Mutating an antibody Fv against pea lipid-transfer protein 1

The surface this antibody covers on non-specific lipid-transfer protein 1 from Pisum sativum is mostly helical. It takes in a stretch near the N-terminus, another from the middle of the chain and the loop that follows, and it is rich in small residues such as serine, alanine and glycine.

Target sequence: ALSCGTVSADMAPCVTYLQAPNNASPPPPCCAGVKKLLAAATTTPDRQAACNCLKSAAGSIPKLNTNNAAALPGKCGVSIPYKISTSTNCNTVR

Starting Fv: VH: QVQLQESGPGLVKPSQTLSLTCSFSGFSFDDGSLRLGWIRQPSGKGLEWLAHISANDDAIYNPSLKSRLTISKDTSKNQVSLKITSVTAADTAVYFCARFYLLQPEGDSWGQGTLVTVSS VL: DIQMTQSTSSLSASVGDRVTITCRASQSINNNLNWYQQKPGKAVKLLIYWASNLASGVPSRFSGSGSGTDYTLTISSLQQEDFATYFCQQSYGGLLTFGQGTKLEIK

Computed backbone of the complex, before any changes:
């Protein structure tokens, strides 16, 4: 199963983008991490595990910019089935 | 190998400013997700977080102590410092320097601590 | 400010016992809850992060559970080296708060 250690390591390069003002661009290592996480989360349980880990991670970031978090998948050219948010209901993730 | 070494005055008189320095090695303080910070523990009591700072000088302070605290870094010397103003006997504690990652809790590392006593 | 409460300050137990330690947050913290072990004169050691994730190198007899405001650390079969003080810690919003600790002593 997908671990929070793997999820958090993939997303660590995104922290400065997630704290930046609106309209920032994620750095290339951040987008590489997003794509790596997406490729590793191949089952519904994996995607729910990733969702819960991202929820915890989002909660630990001081001054999280929710607009940047919401825009991240699109700015990296990917689609994920959930928001990177402290409020996501991960049980609904398929 | 990651090492964190606290240094401080040992003894400080009331009303003075307590200055602490953490010298670190074995990693680069250049990752935006990485924090260096300070936690203290009075004798026989629990742990109290004081402050942490990122490589980008984003400092976060314990709200109950914020008016008395200043955290700063000197990356050229691999040091992070904490100042606590107007100390009282309540500030007597072992002070720990700690490294942690916002997104990678397993990377946490703590120093061995340095005792600071506030006494006349 | 989020307060963390460990209702039991001290526990006595024997080697081999199953021990549970509880921690309650004053508001929901979305599993942003870590468990630490501290032995006298030593820095703390991370055992469990984000409520239930076992830290690398920590024996599998340690486990964490819980959600929302209520969290539990379990030691399934207590060993001699496990007599220590255990702290929960939350980091929601980058503000760190520790429980007051639970001291586990030899019965």
């Amino acid at each position: 199963a997908l671990s929070c250690g793997t999820v958090s390591a993939d997303m660590a390069p995104c922290v400065t983008y997630l704290q930046a003002p609106n309209n920032a661009s994620p750095p290339p290592p951040c987008c590489a991490g997003v794509k790596k996480l997406l490729a590793a989360a191949t089952t519904t349980p994996d995607r729910q595990a990733a969702c819960n880990c991202l929820k915890s991670a989002a909660g630990s970031i001081p001054k999280l910019n929710t607009n940047n978090a919401a825009a991240l998948p699109g700015k990296c050219g990917v689609s994920i089935p959930y928001k990177i948010s402290t409020s996501t209901n991960c049980n609904t993730v398929r | 190998q990651v090492q964190l070494q606290e240094s401080g005055p040992g003894l400080v008189k009331p009303s003075q400013t307590l200055s602490l320095t953490c010298s670190f090695s074995g990693f680069s303080f250049d990752d935006g997700s990485l924090r260096l910070g300070w936690i203290r523990q009075p004798s026989g009591k629990g742990l109290e977080w004081l402050a942490h700072i990122s490589a980008n000088d984003d400092a976060i302070y314990n709200p109950s102590l914020k008016s008395r605290l200043t955290i700063s870094k000197d990356t050229s010397k691999n040091q992070v410092s904490l100042k606590i103003t107007s100390v009282t006997a309540a500030d007597t504690a072992v002070y720990f320097c700690a490294r942690f990652y916002l997104l990678q809790p397993e990377g946490d590392s703590w120093g061995q601590g340095t005792l600071v006593t506030v006494s006349s | 400010d989020i307060q963390m409460t460990q209702s039991t300050s001290s526990l006595s137990a024997s080697v081999g016992d199953r021990v549970t330690i509880t921690c309650r947050a004053s508001q929901s913290i979305n599993n942003n809850l870590n468990w630490y072990q501290q032995k006298p004169g030593k820095a703390v050691k991370l055992l469990i992060y984000w409520a239930s994730n076992l830290a690398s190198g920590v024996p599998s007899r340690f486990s964490g559970s819980g959600s929302g405001t209520d969290y539990t650390l379990t030691i399934s079969s207590l060993q001699q080296e496990d007599f220590a003080t255990y702290f929960c810690q939350q980091s929601y919003g980058g503000l760190l708060t520790f429980g007051q600790g639970t001291k586990l002593e030899i019965k």

None of these binders has been made or tested, so both the structures and the effects on binding are predictions. Binder residues carry HC or LC for the heavy or light chain, and residues without a prefix belong to the target. Numbering is sequential along each chain and follows no antibody scheme. Each step is built on, and compared with, the best design so far, which I call the template.

With HC Q104Y in place, predicted binding falls. The glutamine, in CDR-H3, only grazes S8, A9 and A12 on the target's first helix, and the tyrosine keeps just a faint contact with S8. LC W50 also loses its packing on S8. The ring seems to find no useful seat against this helix, and the template stays as it is.

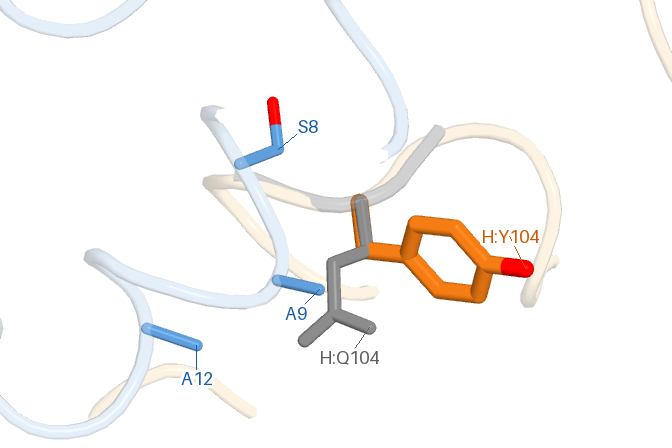
HC Q104Y beside target S8, A9 and A12, with the old side chain in gray, the new one in orange and the target residues in blue. Dashes in these pictures mark polar contacts in a single prediction; some don't hold up in repeat predictions, and the text doesn't count them.

The next step pairs HC Q104T with LC Y92R, and relative to the template, modelled binding probably deteriorates. The threonine does rest against S8, but the arginine in CDR-L3 hardly reaches G59, where the tyrosine lay. Glycine leaves the backbone exposed for a flat ring to cover, so losing that ring may be the cost, though the two mutations cannot be separated. Neither is kept.

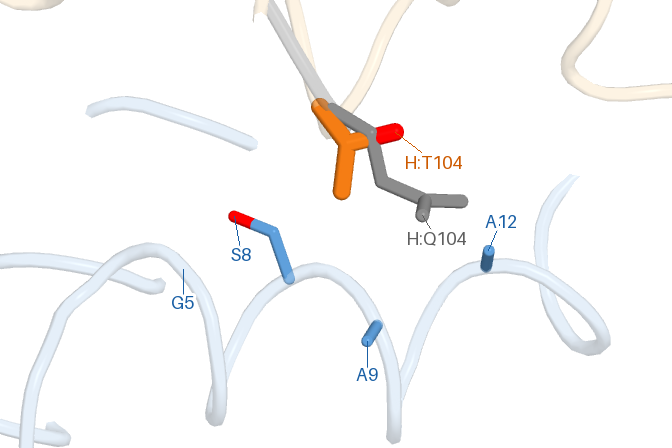
HC Q104T with target G5, S8, A9 and A12.

In silico, LC W50L with LC G93V should leave affinity about where it is. The CDR-L2 tryptophan spans C4, S8, S56 and A57, whereas leucine reaches only C4. The valine preserves the main-chain hydrogen bond from LC 93 to G59. Extra packing by HC L102 and HC L103 on the first helix may offset the smaller footprint. The template is unchanged.

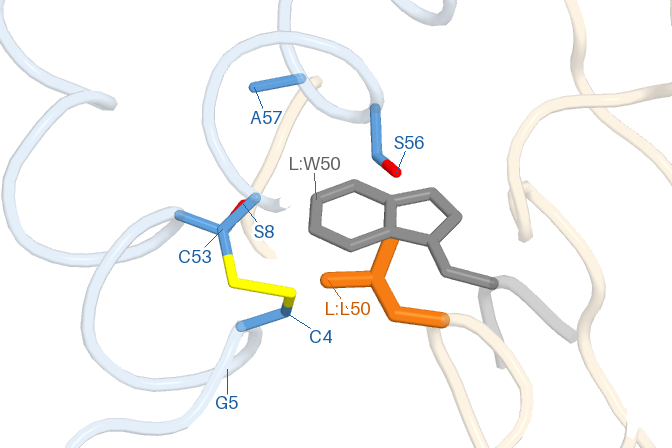
LC W50L among target C4, S8, S56 and A57.

Once LC W50T is introduced alone, the predicted interaction persists essentially unaltered. Again only the C4 contact survives, while HC D58 gains a hydrogen bond to Q19 and HC L103 settles against S8. I infer that the broad tryptophan contact is worth less than its size suggests. With nothing gained, the tryptophan stays.

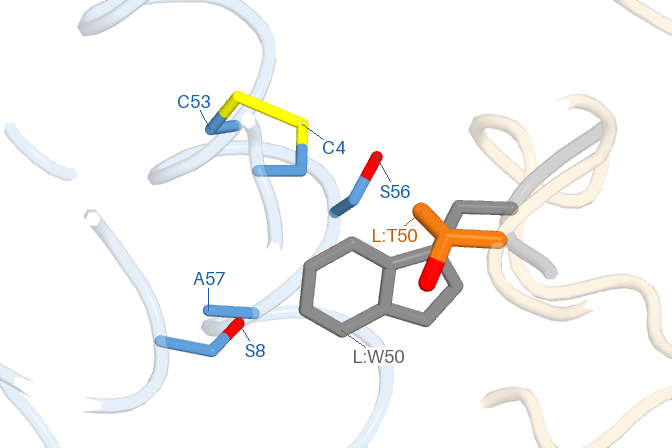
LC W50T with target C4, S8, C53, S56 and A57.

Engagement of the target by the HC L103N variant is predicted to wane sharply. This CDR-H3 leucine lies against M11, V15, A57 and I61, a hydrophobic patch joining the two target segments, and its backbone hydrogen-bonds to S8. With asparagine, the binder cannot be placed reliably. An amide of similar size would shed water here with few polar partners in return, which is the likely trouble. The leucine is retained.

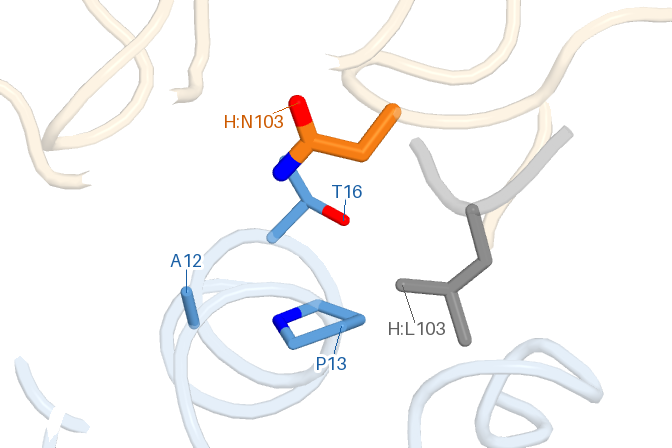
HC L103N, with the old binder laid onto the new pose, near target A12, P13 and T16.

For HC S33W, the computed verdict is an impaired binder. The CDR-H1 serine contacts only V15. Tryptophan reaches A12, C14, V15, L18 and I61 and hydrogen-bonds to the A12 backbone, but HC L103 loses M11 and V15. The indole appears to compete with the leucine for the same patch, so its added contacts come at a price, and it is dropped.

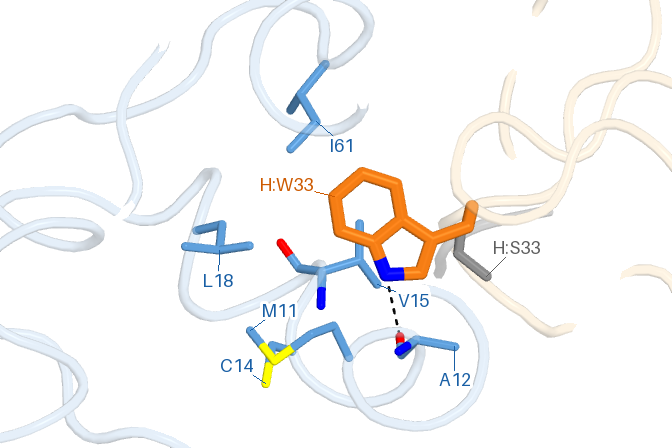
HC S33W against target M11, A12, C14, V15, L18 and I61.

With HC S33D in place, predicted binding rises. Aspartate keeps the V15 contact and adds A12 without disturbing HC L103. A modest extension seems to fit where the indole intrudes, although these nonpolar neighbours do not explain why a carboxylate should suit the site. This variant becomes the template.

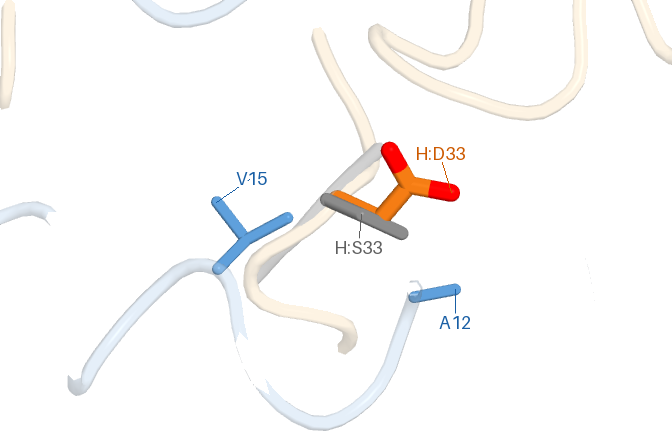
HC S33D beside target A12 and V15.

HC G32Y and LC S91L come together, and against the template, modelled binding improves slightly. In CDR-H1, the glycine only skims V15 and T16, while the tyrosine lies against P13, T16 and P27. In CDR-L3, the leucine turns a marginal approach to G59 and S60 into packing on S60. HC L103 also adds S8 and A12. Aromatic rings often sit well on prolines, but either mutation could supply the small gain, and both are carried forward.

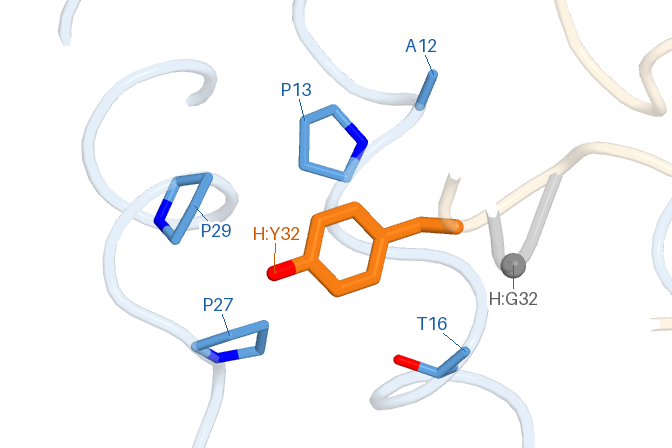
HC G32Y with target A12, P13, T16, P27 and P29.

By calculation, LC N53W should make little difference to affinity. The CDR-L2 asparagine touches C4, and tryptophan extends that to S3. Across the interface, HC Y32 lets go of T16, and HC L103 of its packing on S8 and A12. A gain at the rim may simply be balanced by losses elsewhere, and the mutation is not adopted.

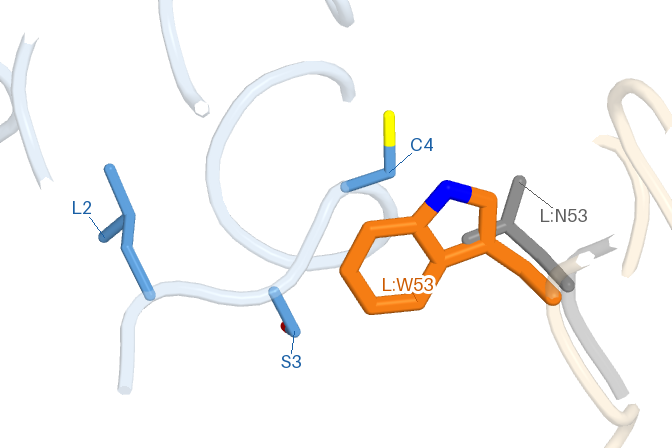
LC N53W near target L2, S3 and C4.

Once HC Y32G and HC L103F are introduced, the modelled interaction stays much the same. Going back to glycine gives up the packing on P13, T16 and P27. Phenylalanine covers M11, A12, V15, A57 and I61 as leucine does, and keeps the backbone hydrogen bond to S8. The patch apparently accepts another large hydrophobe, though opposing effects of the two mutations could be cancelling. The template stands.

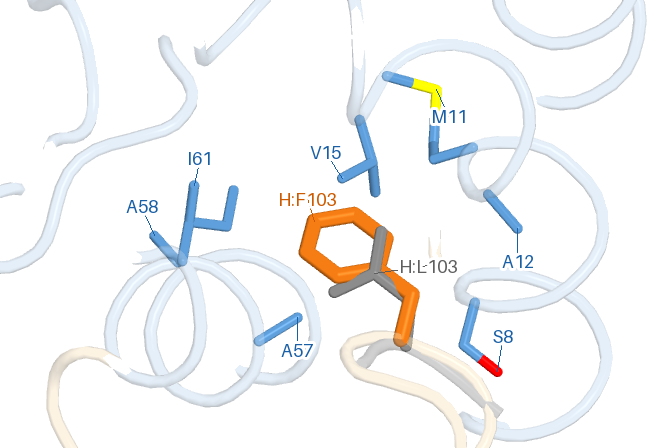
HC L103F among target S8, M11, A12, V15, A57 and I61.

Engagement by the HC I60V variant is expected to persist about unchanged. Both side chains at this CDR-H2 position rest on P62, suggesting that the extra carbon of isoleucine adds little against the proline ring. The template keeps isoleucine.

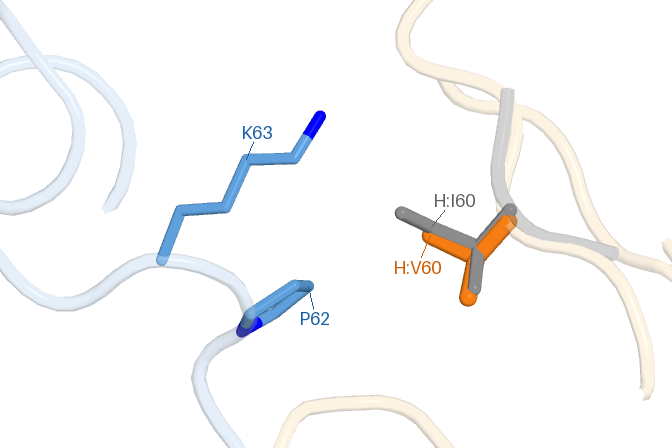
HC I60V beside target P62 and K63.

For HC Y32N combined with LC G93N, the predicted verdict is an improved binder. HC N32 holds on to T16 while releasing P13 and P27, and LC N93 makes the same main-chain bond to G59 as glycine. Some contacts disappear elsewhere, including the backbone hydrogen bond from HC L102 to S60, so the contacts do not account for the gain. A small polar residue may simply sit more comfortably beside T16. Both mutations enter the template.

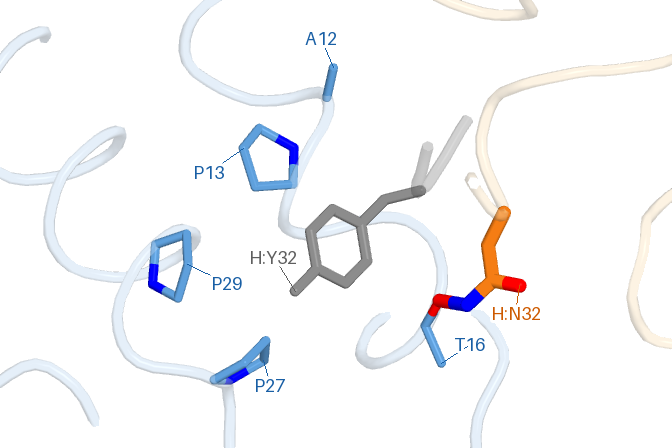
HC Y32N with target A12, P13, T16, P27 and P29.

With LC W50N and LC G94Y in place, predicted binding falls steeply. In the template, the tryptophan covers C4, S8 and S56, and the CDR-L3 glycine pairs its backbone with that of S60. The variant has no dependable binding orientation and is discarded. Since LC 50 has tolerated leucine and threonine, I suspect that tyrosine obstructs the close backbone approach, but asparagine at LC 50 could also be responsible.

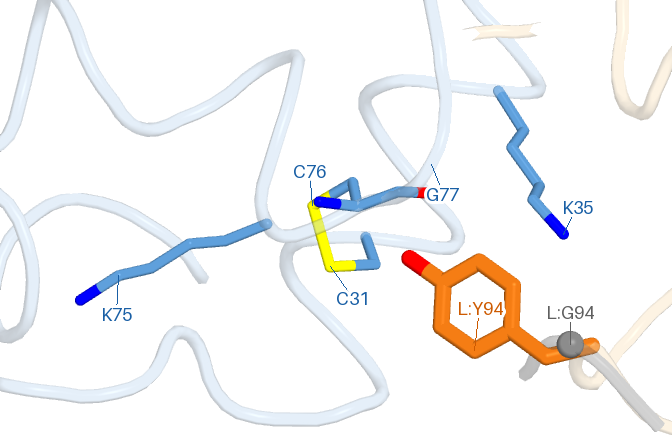
LC G94Y, with the old binder laid onto the new pose, near target C31, K35, K75, C76 and G77.

LC N93G restores the original glycine, and relative to the template, computed binding is about unchanged. The main-chain bond to G59 holds, and HC L102 regains its hydrogen bond to S60. This isolates half of the earlier pair and suggests that HC Y32N supplies most of its benefit. The template retains LC N93.

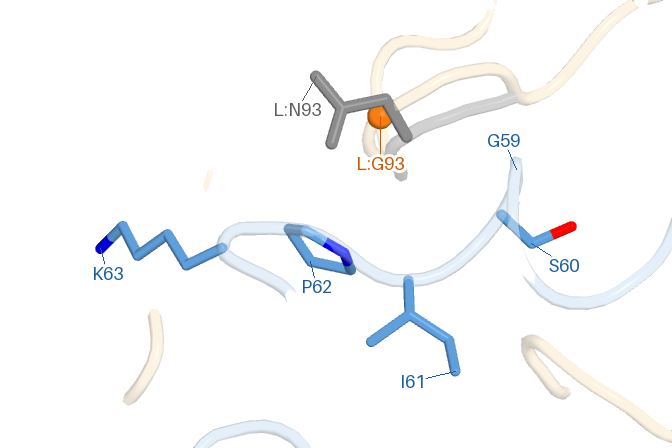
LC N93G along target G59, S60, I61, P62 and K63.

In silico, HC N32G with LC N93K should lower affinity. The glycine barely reaches T16, where the asparagine packs, while the lysine preserves the backbone bond to G59. HC D58 loses its hydrogen bond to Q19, and HC L103 its packing on S8 and A12. This fits a useful role for HC N32, but a positive charge in the neighbourhood of K63 may hurt too. Neither mutation is kept.

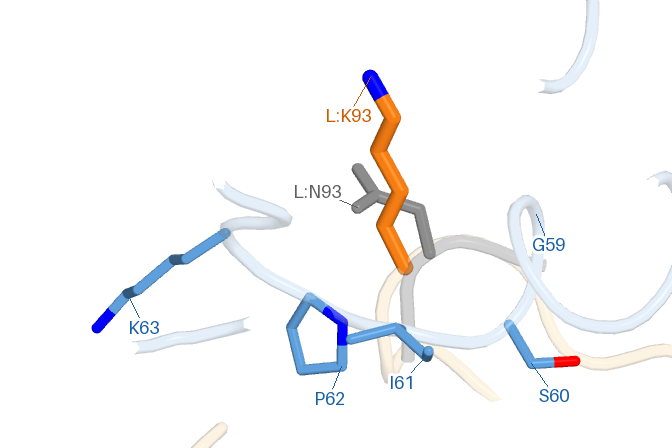
LC N93K along target G59, S60, I61, P62 and K63.

Once HC D33L and HC R35H are introduced in CDR-H1, the predicted interaction weakens greatly. Leucine touches A12 and V15 just as aspartate does. The arginine brushes Q19 and P62, the histidine only P62. More tellingly, HC D58 loses both its hydrogen bond to Q19 and its salt bridge with K63. The two charged residues being replaced may help organize this polar corner, though I cannot say which matters more. Both stay in the template.

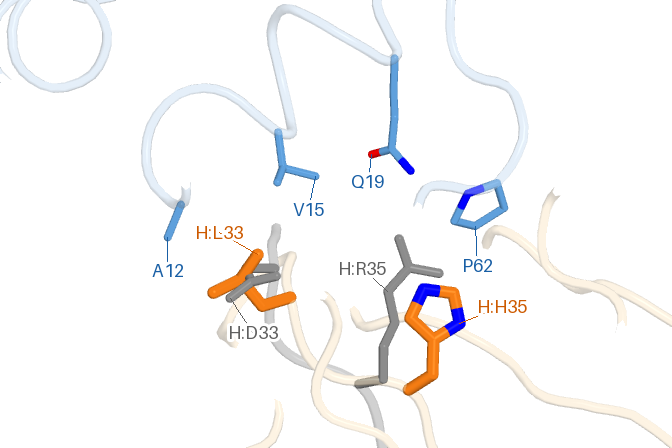
HC D33L and HC R35H with target A12, V15, Q19 and P62.

Engagement by the variant carrying LC N32S and LC N93R is predicted to drop a long way. The hydrogen bond from LC 32, in CDR-L1, moves from S60 to S56, while the arginine keeps the main-chain link to G59. The heavy chain contacts shift as well, with HC N32 leaving T16 and HC D58 losing Q19. A cation at LC 93 again accompanies a loss, but the shorter serine could equally be the cause. The pair is set aside.

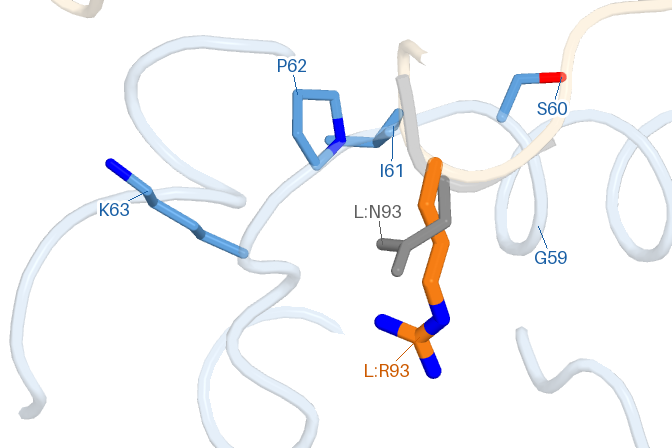
LC N93R along target G59, S60, I61, P62 and K63.

For HC Q104V with LC N53I, the computed verdict is a severely impaired binder. Valine packs against S8 and A9 instead of the glutamine's A12, and isoleucine skims S3 and G5 much as the asparagine does. HC L103 loses packing on S8 and I61, and HC D33 loses A12. A beta-branched neighbour may unseat the leucine, although a cost from the isoleucine cannot be excluded. The template is kept.

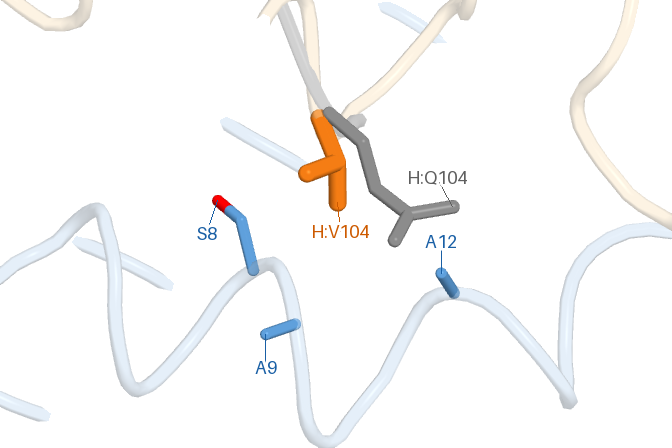
HC Q104V beside target S8, A9 and A12.

The best design overall carries HC G32N, HC S33D, LC S91L and LC G93N relative to the start. It is predicted to bind far better than the starting Fv, and its interface is modelled with confidence.

Final Fv: VH: QVQLQESGPGLVKPSQTLSLTCSFSGFSFDDNDLRLGWIRQPSGKGLEWLAHISANDDAIYNPSLKSRLTISKDTSKNQVSLKITSVTAADTAVYFCARFYLLQPEGDSWGQGTLVTVSS VL: DIQMTQSTSSLSASVGDRVTITCRASQSINNNLNWYQQKPGKAVKLLIYWASNLASGVPSRFSGSGSGTDYTLTISSLQQEDFATYFCQQLYNGLLTFGQGTKLEIK

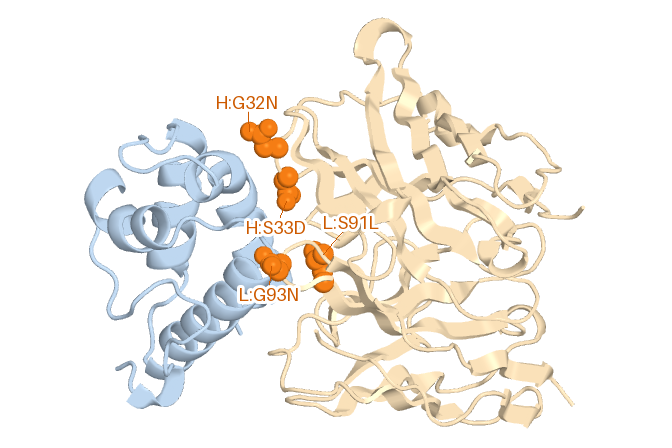
The whole final complex, with the target in pale blue, the binder in pale orange and the side chains that differ from the start as orange spheres.

What the predictions favor on this target is, above all, a hydrophobic side chain at HC 103, leucine or possibly phenylalanine, seated on M11, A12, V15, A57 and I61. Beside it they favor compact polar residues, with aspartate at HC 33 against A12 and V15 and asparagine at HC 32 against T16. Glutamine is best left at HC 104, and HC R35 is worth preserving along with the links from HC D58 to Q19 and K63. On the light chain, the favored design meets G59 and S60 through the backbones of LC 93 and LC G94, supported by LC N32, LC L91 and LC Y92.

The predictions leave room for leucine or threonine at LC 50, tryptophan at LC 53, valine at HC 60 and glycine at LC 93. They disfavor asparagine on the hydrophobic patch and large rings beside it at HC 33 or HC 104. With less certainty, because these mutations come only in pairs, they also argue against beta-branching at HC 104, bulk at LC 94 and positive charge at LC 92 or LC 93.